Student: What are the two sequences?

Tutor: The target, a thioredoxin family protein from Parabasalia: MEHPVNLSLFNGTFDELSNVVGGANGLVVTVFGAHWCPPCKRYAEALPSIAIEYPKVTFLQINADESVELVQHYGIFSIPHTKFLKAGQGNQIQELAAITGFDLSQIKTKIQQYGN

The starting nanobody, numbered sequentially along its chain: EVQLQASGGGLVQAGGSLRLSCAASGRTSSIAAMAWFRQAPGKEREFVTAILLSNGETSYTDSVKGRFTISRDNAKNTVYLEMNSLKPEDTAVYYCATARFLVDDITDIEEAYKYWGQGTQVTVSS

Computed backbone of the complex, before any changes:
Amino acid sequence: MEHPVNLSLFNGTFDELSNVVGGANGLVVTVFGAHWCPPCKRYAEALPSIAIEYPKVTFLQINADESVELVQHYGIFSIPHTKFLKAGQGNQIQELAAITGFDLSQIKTKIQQYGN
Amino acid sequence: EVQLQASGGGLVQAGGSLRLSCAASGRTSSIAAMAWFRQAPGKEREFVTAILLSNGETSYTDSVKGRFTISRDNAKNTVYLEMNSLKPEDTAVYYCATARFLVDDITDIEEAYKYWGQGTQVTVSS
Repeated sequence: MEHPVNLSLFNGTFDELSNVVGGANGLVVTVFGAHWCPPCKRYAEALPSIAIEYPKVTFLQINADESVELVQHYGIFSIPHTKFLKAGQGNQIQELAAITGFDLSQIKTKIQQYGN
Repeated sequence: EVQLQASGGGLVQAGGSLRLSCAASGRTSSIAAMAWFRQAPGKEREFVTAILLSNGETSYTDSVKGRFTISRDNAKNTVYLEMNSLKPEDTAVYYCATARFLVDDITDIEEAYKYWGQGTQVTVSS
């Protein structure tokens, strides 16, 4: 299958994330993980297929070891961690839901609930 | 970067008690959990106990439940291990370690612990 255009790595600041979410036309799903983390690796392997299944959703993979500002901003202490985001008023981020762990059924349920 | 200083080991007779301490310094605001692991001669290092710094929840490997207690001093980023009713099979080098992230909220995954102290010897004689 072709590389999904709606899946990318994100290593920017919170302000840059706000711009991505504000420019997105729908749900943005951020996935915090690390290469040494076994369920994070399984999640990363599944993400391209999920992105193909939900082409209107934007998926951002975030390296938790490198993204110190975002990890501290969101208080993330367990990975993998998934946030379901949409644009709010004035380029604000609205957090719709979050999931700790890799639970494919729960992740797809949230995408269906909040996705375009 | 986190530095860990463990202390309190020693020689004790079976049935005795020891108290270990582990002080963390450096970038301690990012610690999710502090844990004790131990390694007996000729054996693999094993999880003993952990405490989550966010809420104080504790976990223990089965062989130490009811005998060992982990606690913390939030003001100094120090954890303690009270070891009671010690047995010869508790003889090991005890290591404290910290994790920045838990994996699936699980405390006994050794790979998650990125920063380790030098260890302190506990020897329990019969």

Student: Where do they meet?

Tutor: Mostly through the binder's CDR3. It covers the target's W36 to P39, reaches helical V71, and hydrogen-bonds to the loop from F77 to I79. All structures and effects on binding here come from calculation, not measurement.

Student: In CDR1, the binder's I31 only grazes the target's F77. What does I31M do?

Tutor: Predicted affinity is essentially unchanged, so the starting design remains the current lead. Methionine is just as marginal a neighbor of F77.

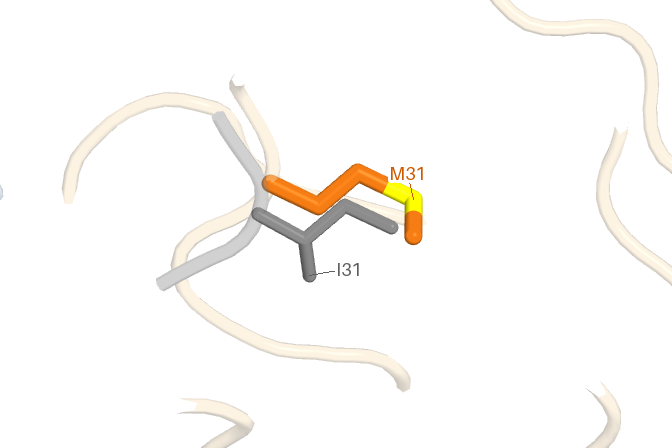
I31M, with no target residue near enough to draw; close-ups show old side chains gray, new ones orange and target residues blue. Here and below, any dashes link polar atoms that lie close in one sampled model; the text follows the consensus of the predictions, so the two can differ.

Student: F101 in CDR3 nestles among the target's A64, V71, I76, F77 and I79. What about F101G?

Tutor: The modelled interface deteriorates sharply, and the mutant cannot be placed reliably. Glycine probably leaves that hydrophobic patch unfilled and loosens the loop.

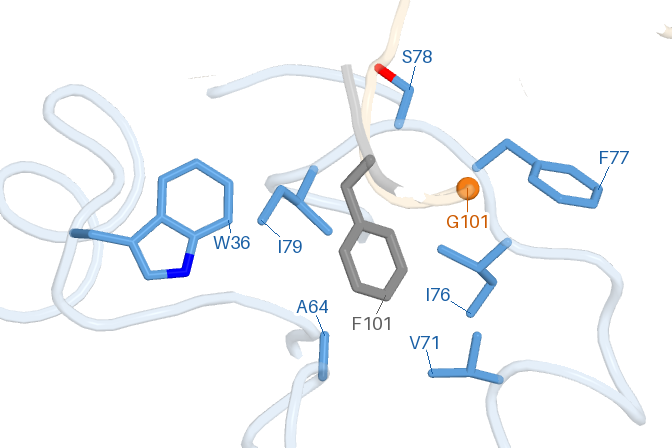
F101G, laid onto the earlier pose, near target V71, I76, F77 and I79.

Student: D105, also in CDR3, hydrogen-bonds to the target's S78 through backbone and side chain. And D105L?

Tutor: The calculation shows no real preference. Leucine makes no lasting contact, and the binder's D104 lets go of target P39 and I79. Meanwhile its I109 reaches W36 and P38, and its E111 bonds to H35, which may compensate.

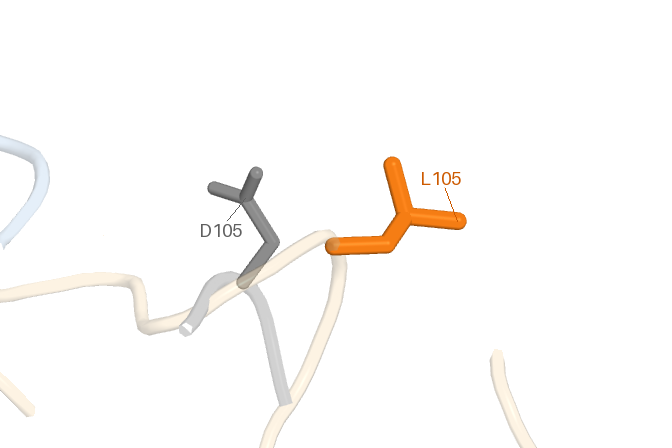
D105L, with the old binder laid onto the new pose and no target residue near enough to draw.

Student: Back at F101 and its hydrophobic patch, how does F101V fare?

Tutor: Predicted affinity rises, and this mutant becomes the current lead. Valine keeps the target's F77 and I79 and adds W36, giving up A64, V71 and I76. The binder's S30 now meets Q72, and its K114 meets D65. Given the glycine result, the position seems to need a hydrophobic side chain, with a compact one seating the loop better.

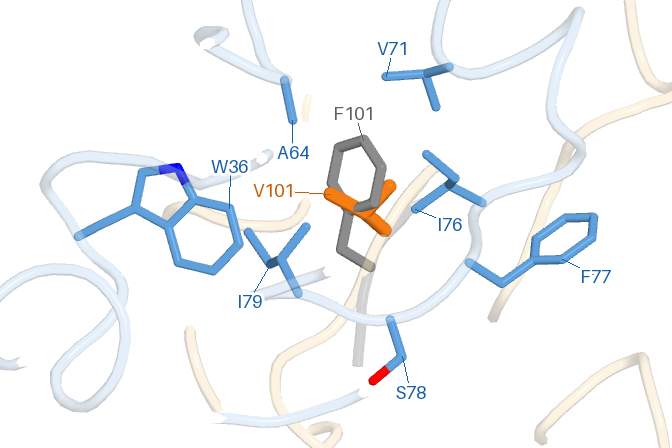
F101V near target W36, V71, F77 and I79.

Student: Its CDR3 neighbor R100 now lies against the target's V68 and V71. What happens with R100N?

Tutor: The modelled interface is about as good as before. Asparagine merely brushes the target's I76 and F77, so arginine's contacts apparently add little.

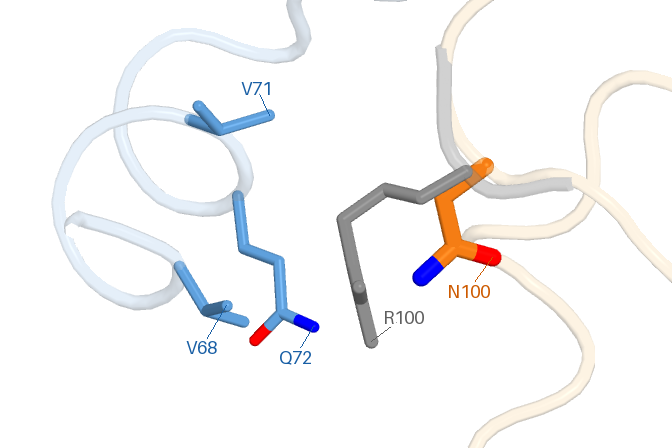
R100N near target V68, V71 and Q72.

Student: K114, late in CDR3, forms a salt bridge with the target's D65. What about K114M?

Tutor: That replacement is predicted to weaken binding. Methionine still touches D65 but has no charge to pair with it, the likely cost. The binder's D104 also loses a backbone bond to S78.

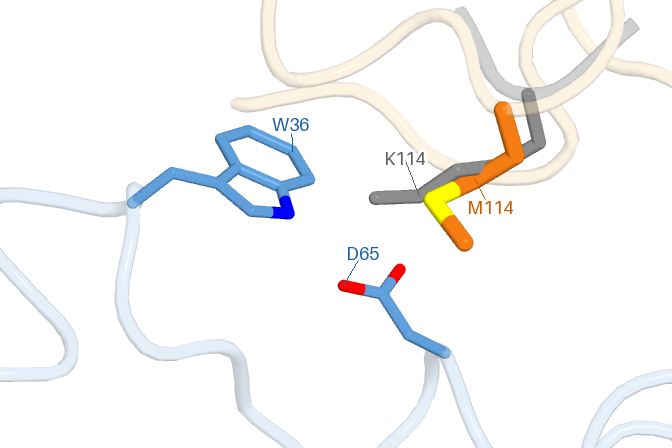
K114M near target W36 and D65.

Student: I109 in CDR3 rests on the target's W36. What does I109F do?

Tutor: The modelled interface improves, so the current lead is now F101V+I109F. Phenylalanine spans W36 and P38, plausibly because a flat ring fits well against tryptophan and proline. Elsewhere, the binder's S29 bonds to Q72, its S54 in CDR2 meets F77, and its D104 regains the backbone bond to I79. The K114 salt bridge disappears, so it is not indispensable.

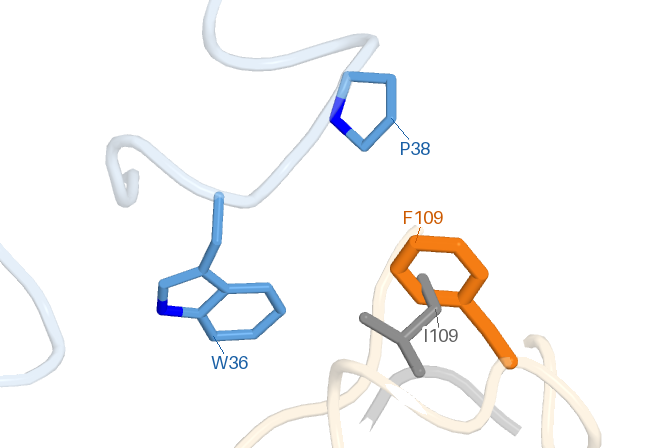
I109F near target W36 and P38.

Student: The binder's L102 pairs its backbone with those of target F77 and I79. How does L102M fare?

Tutor: Predicted affinity falls steeply. The pairing survives and K114 recovers its salt bridge, but the new S29 and S54 contacts vanish. Leucine's branched shape may help position the loops, though the contacts hardly explain so large a drop.

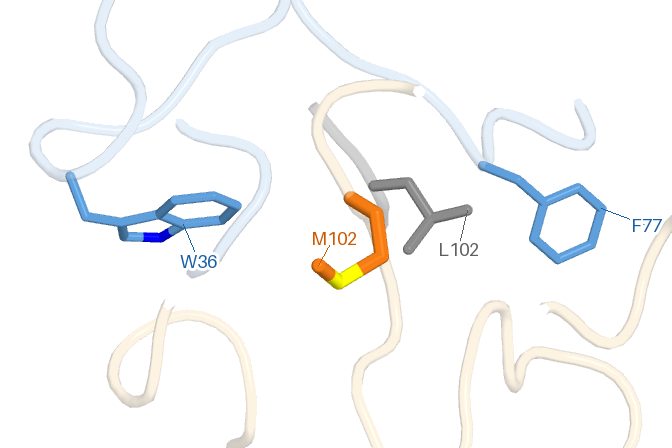
L102M near target W36 and F77.

Student: The binder's F109 covers target W36 and P38. What about F109L?

Tutor: It is disfavored by the calculation. Leucine holds W36 but misses P38, as isoleucine did in the previous lead, suggesting that the ring's reach matters. The binder's S54 and D105 each lose a contact too.

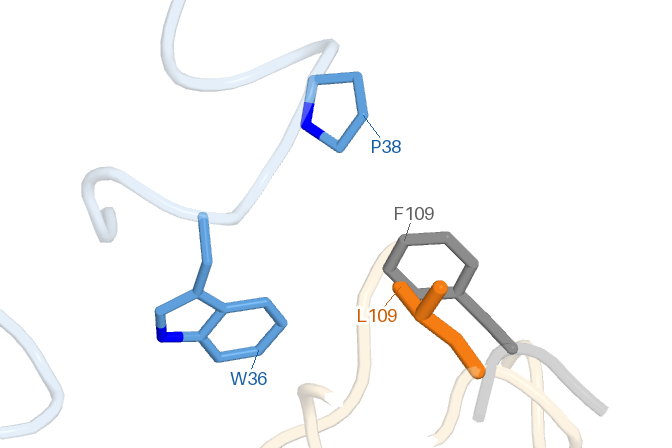
F109L near target W36 and P38.

Student: D104 in CDR3 uses its backbone to bond with the target's S78 and I79. And D104E?

Tutor: Predicted affinity holds steady, and the current lead stays. Glutamate keeps those bonds, touches the target's P39 and G101, and bonds to the backbone of target F102. Burying part of a charged group may cancel the benefit of those extra contacts.

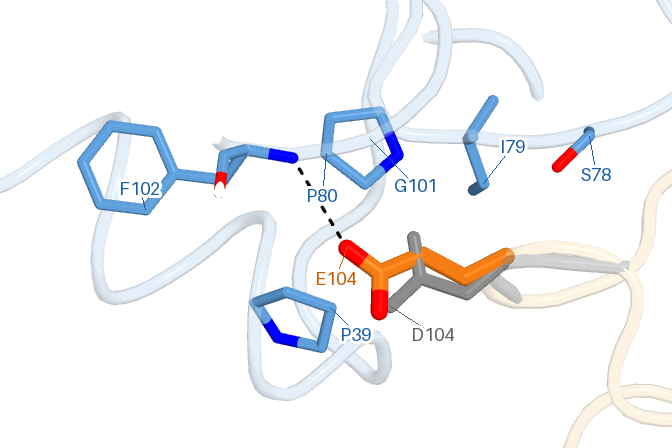
D104E near target P39, S78, I79, G101 and F102.

Student: The binder's V103 sits against target W36, C37 and P39. What does V103I do?

Tutor: The modelled interface deteriorates. Isoleucine touches the same residues, but the binder's D104 and D105 lose backbone bonds to I79 and S78. The extra carbon probably nudges the loop out of a snug fit.

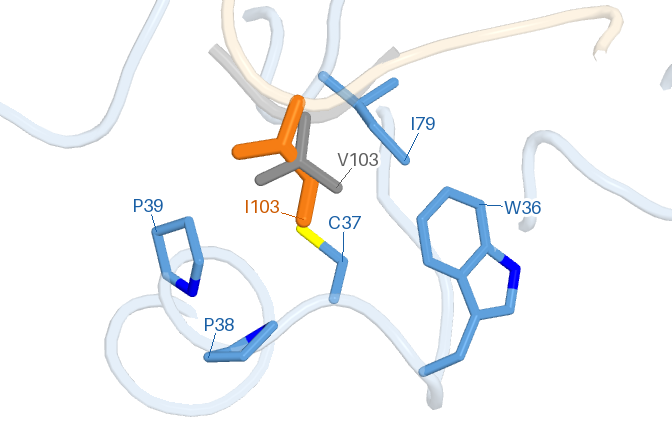
V103I near target W36, C37, P39 and I79.

Student: Returning to L102, with its backbone bonds to target F77 and I79, what about L102F?

Tutor: The calculation strongly disfavors it. The pairing persists and the ring adds contact with F77 and S78, but the binder's D105 loses its hold on S78. Like methionine, phenylalanine may disturb the surrounding fit.

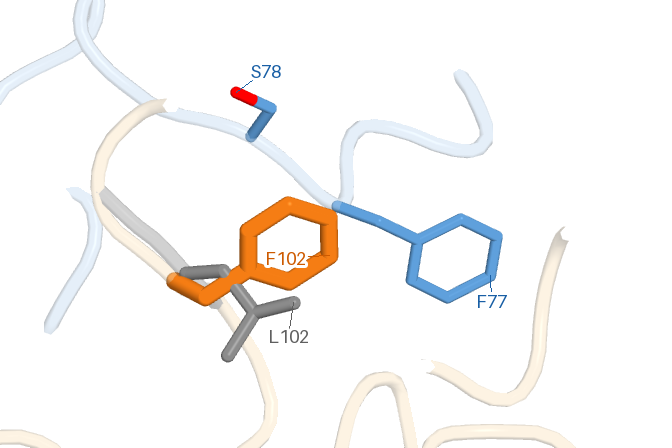
L102F near target F77 and S78.

Student: S30 in CDR1 touches the target's Q72. How does S30H fare?

Tutor: It is predicted to strengthen binding, making S30H+F101V+I109F the current lead. Histidine lies across the target's V71, Q72, G75, I76 and F77 and hydrogen-bonds to the I76 backbone. A polar ring seems well suited to a surface mixing hydrophobic side chains with exposed backbone, much of it beyond serine's reach.

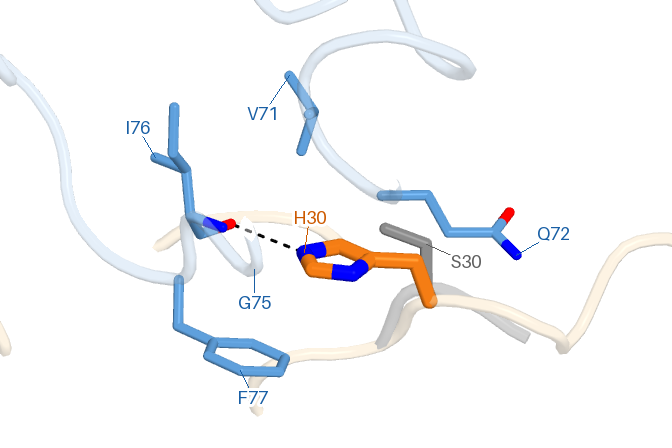
S30H near target V71, Q72, G75, I76 and F77.

Student: The binder's D105 bonds to target S78 through backbone and side chain here. What about D105N?

Tutor: Predicted affinity barely moves, so the replacement is not kept. Asparagine retains only the backbone bond. Together with the leucine result, this suggests that the acidic side chain is dispensable.

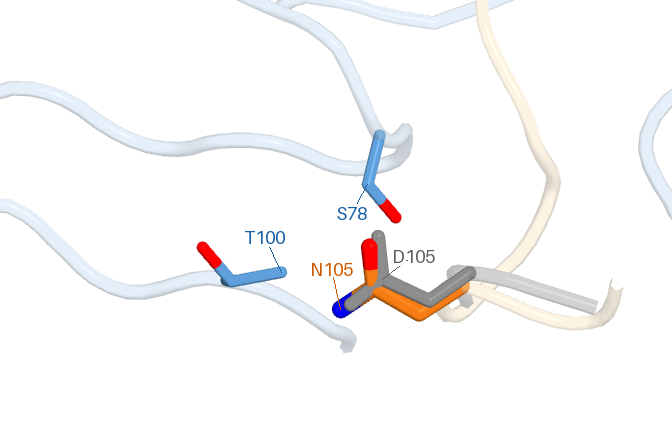
D105N near target S78 and T100.

Student: And D104P, where the binder's backbone bonds to target S78 and I79?

Tutor: The modelled interface deteriorates badly. Proline touches S78 but makes neither bond, and the binder's V103 loses W36. Unlike aspartate or glutamate, proline has no backbone NH to donate and restricts the chain's shape, which probably distorts this stretch.

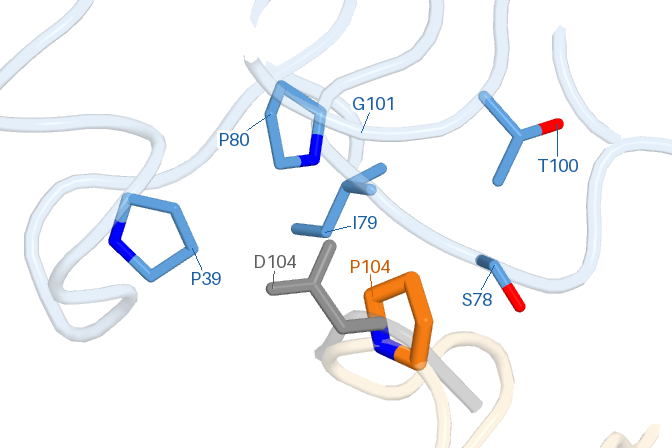
D104P near target P39, S78, I79 and P80.

Student: L102 still pairs with target F77 and I79. What does L102M do with H30 present?

Tutor: Predicted affinity falls. The pairing remains, but the binder's S54 leaves F77, as it did with methionine before, and its D105 leaves S78. The harm again seems indirect.

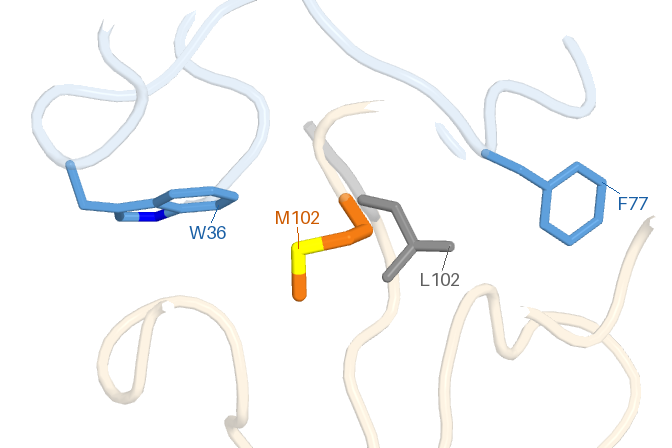
L102M near target W36 and F77.

Student: What about F109A, at the ring lying over target W36 and P38?

Tutor: It is predicted to weaken binding. Alanine keeps no consistent contact with the target, presumably being too short to reach either residue.

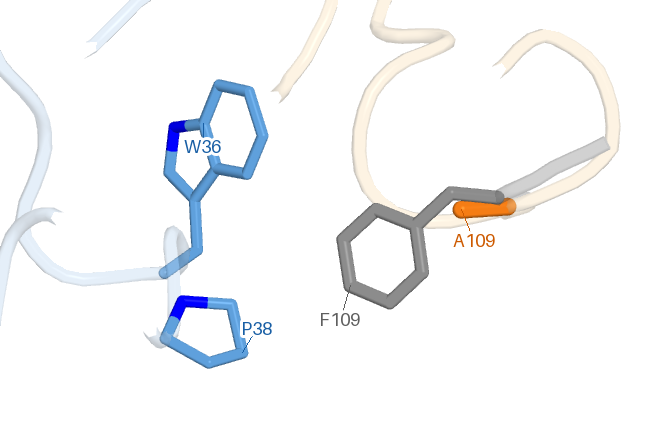
F109A near target W36 and P38.

Student: And L102F on the current lead, at the leucine paired with target F77 and I79?

Tutor: Predicted affinity falls a long way. Once more the pairing holds and the ring meets F77 and S78, while the binder's D105 loses S78. That loss alone is an unlikely explanation, since D105L is tolerated; the ring may simply crowd the site.

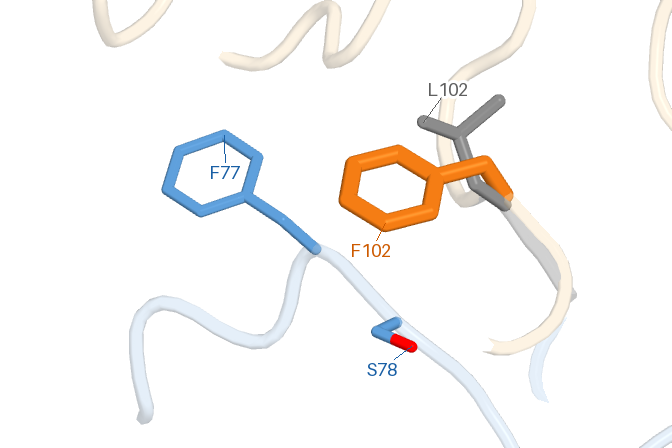
L102F near target F77 and S78.

Student: Which design is best overall?

Tutor: S30H+F101V+I109F, which the calculation favors by a wide margin over the start, with a confidently modelled interface: EVQLQASGGGLVQAGGSLRLSCAASGRTSHIAAMAWFRQAPGKEREFVTAILLSNGETSYTDSVKGRFTISRDNAKNTVYLEMNSLKPEDTAVYYCATARVLVDDITDFEEAYKYWGQGTQVTVSS

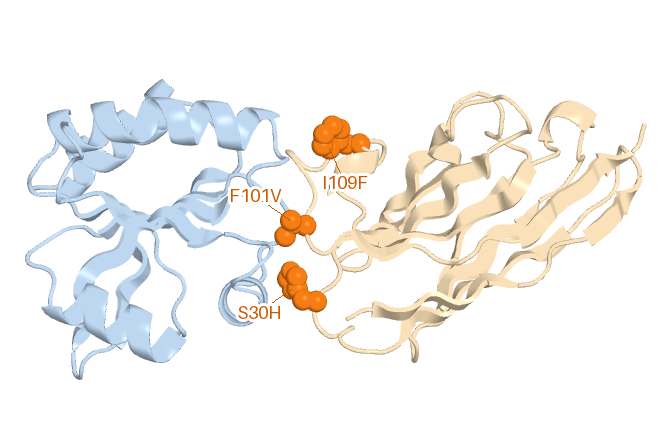
The final complex, target pale blue and binder pale orange, with side chains that differ from the start as orange spheres.

Student: So what does this target want from a binder?

Tutor: The predictions favor a CDR3 whose backbone, at positions 102 and 104, pairs with the target's F77 to I79. Around that, they favor compact valines at 101 and 103, leucine at 102, an aromatic ring at 109 over target W36 and P38, and histidine at 30 against the V71 to F77 surface. Lysine at 114 is preferred to methionine, at least where it pairs with target D65. Positions 31, 100 and 105 tolerate the replacements tried, and 104 accepts either acidic residue.

They argue against glycine at 101, methionine or phenylalanine at 102, isoleucine at 103, proline at 104, and smaller aliphatic side chains at 109. Extra contacts alone do not guarantee higher predicted affinity.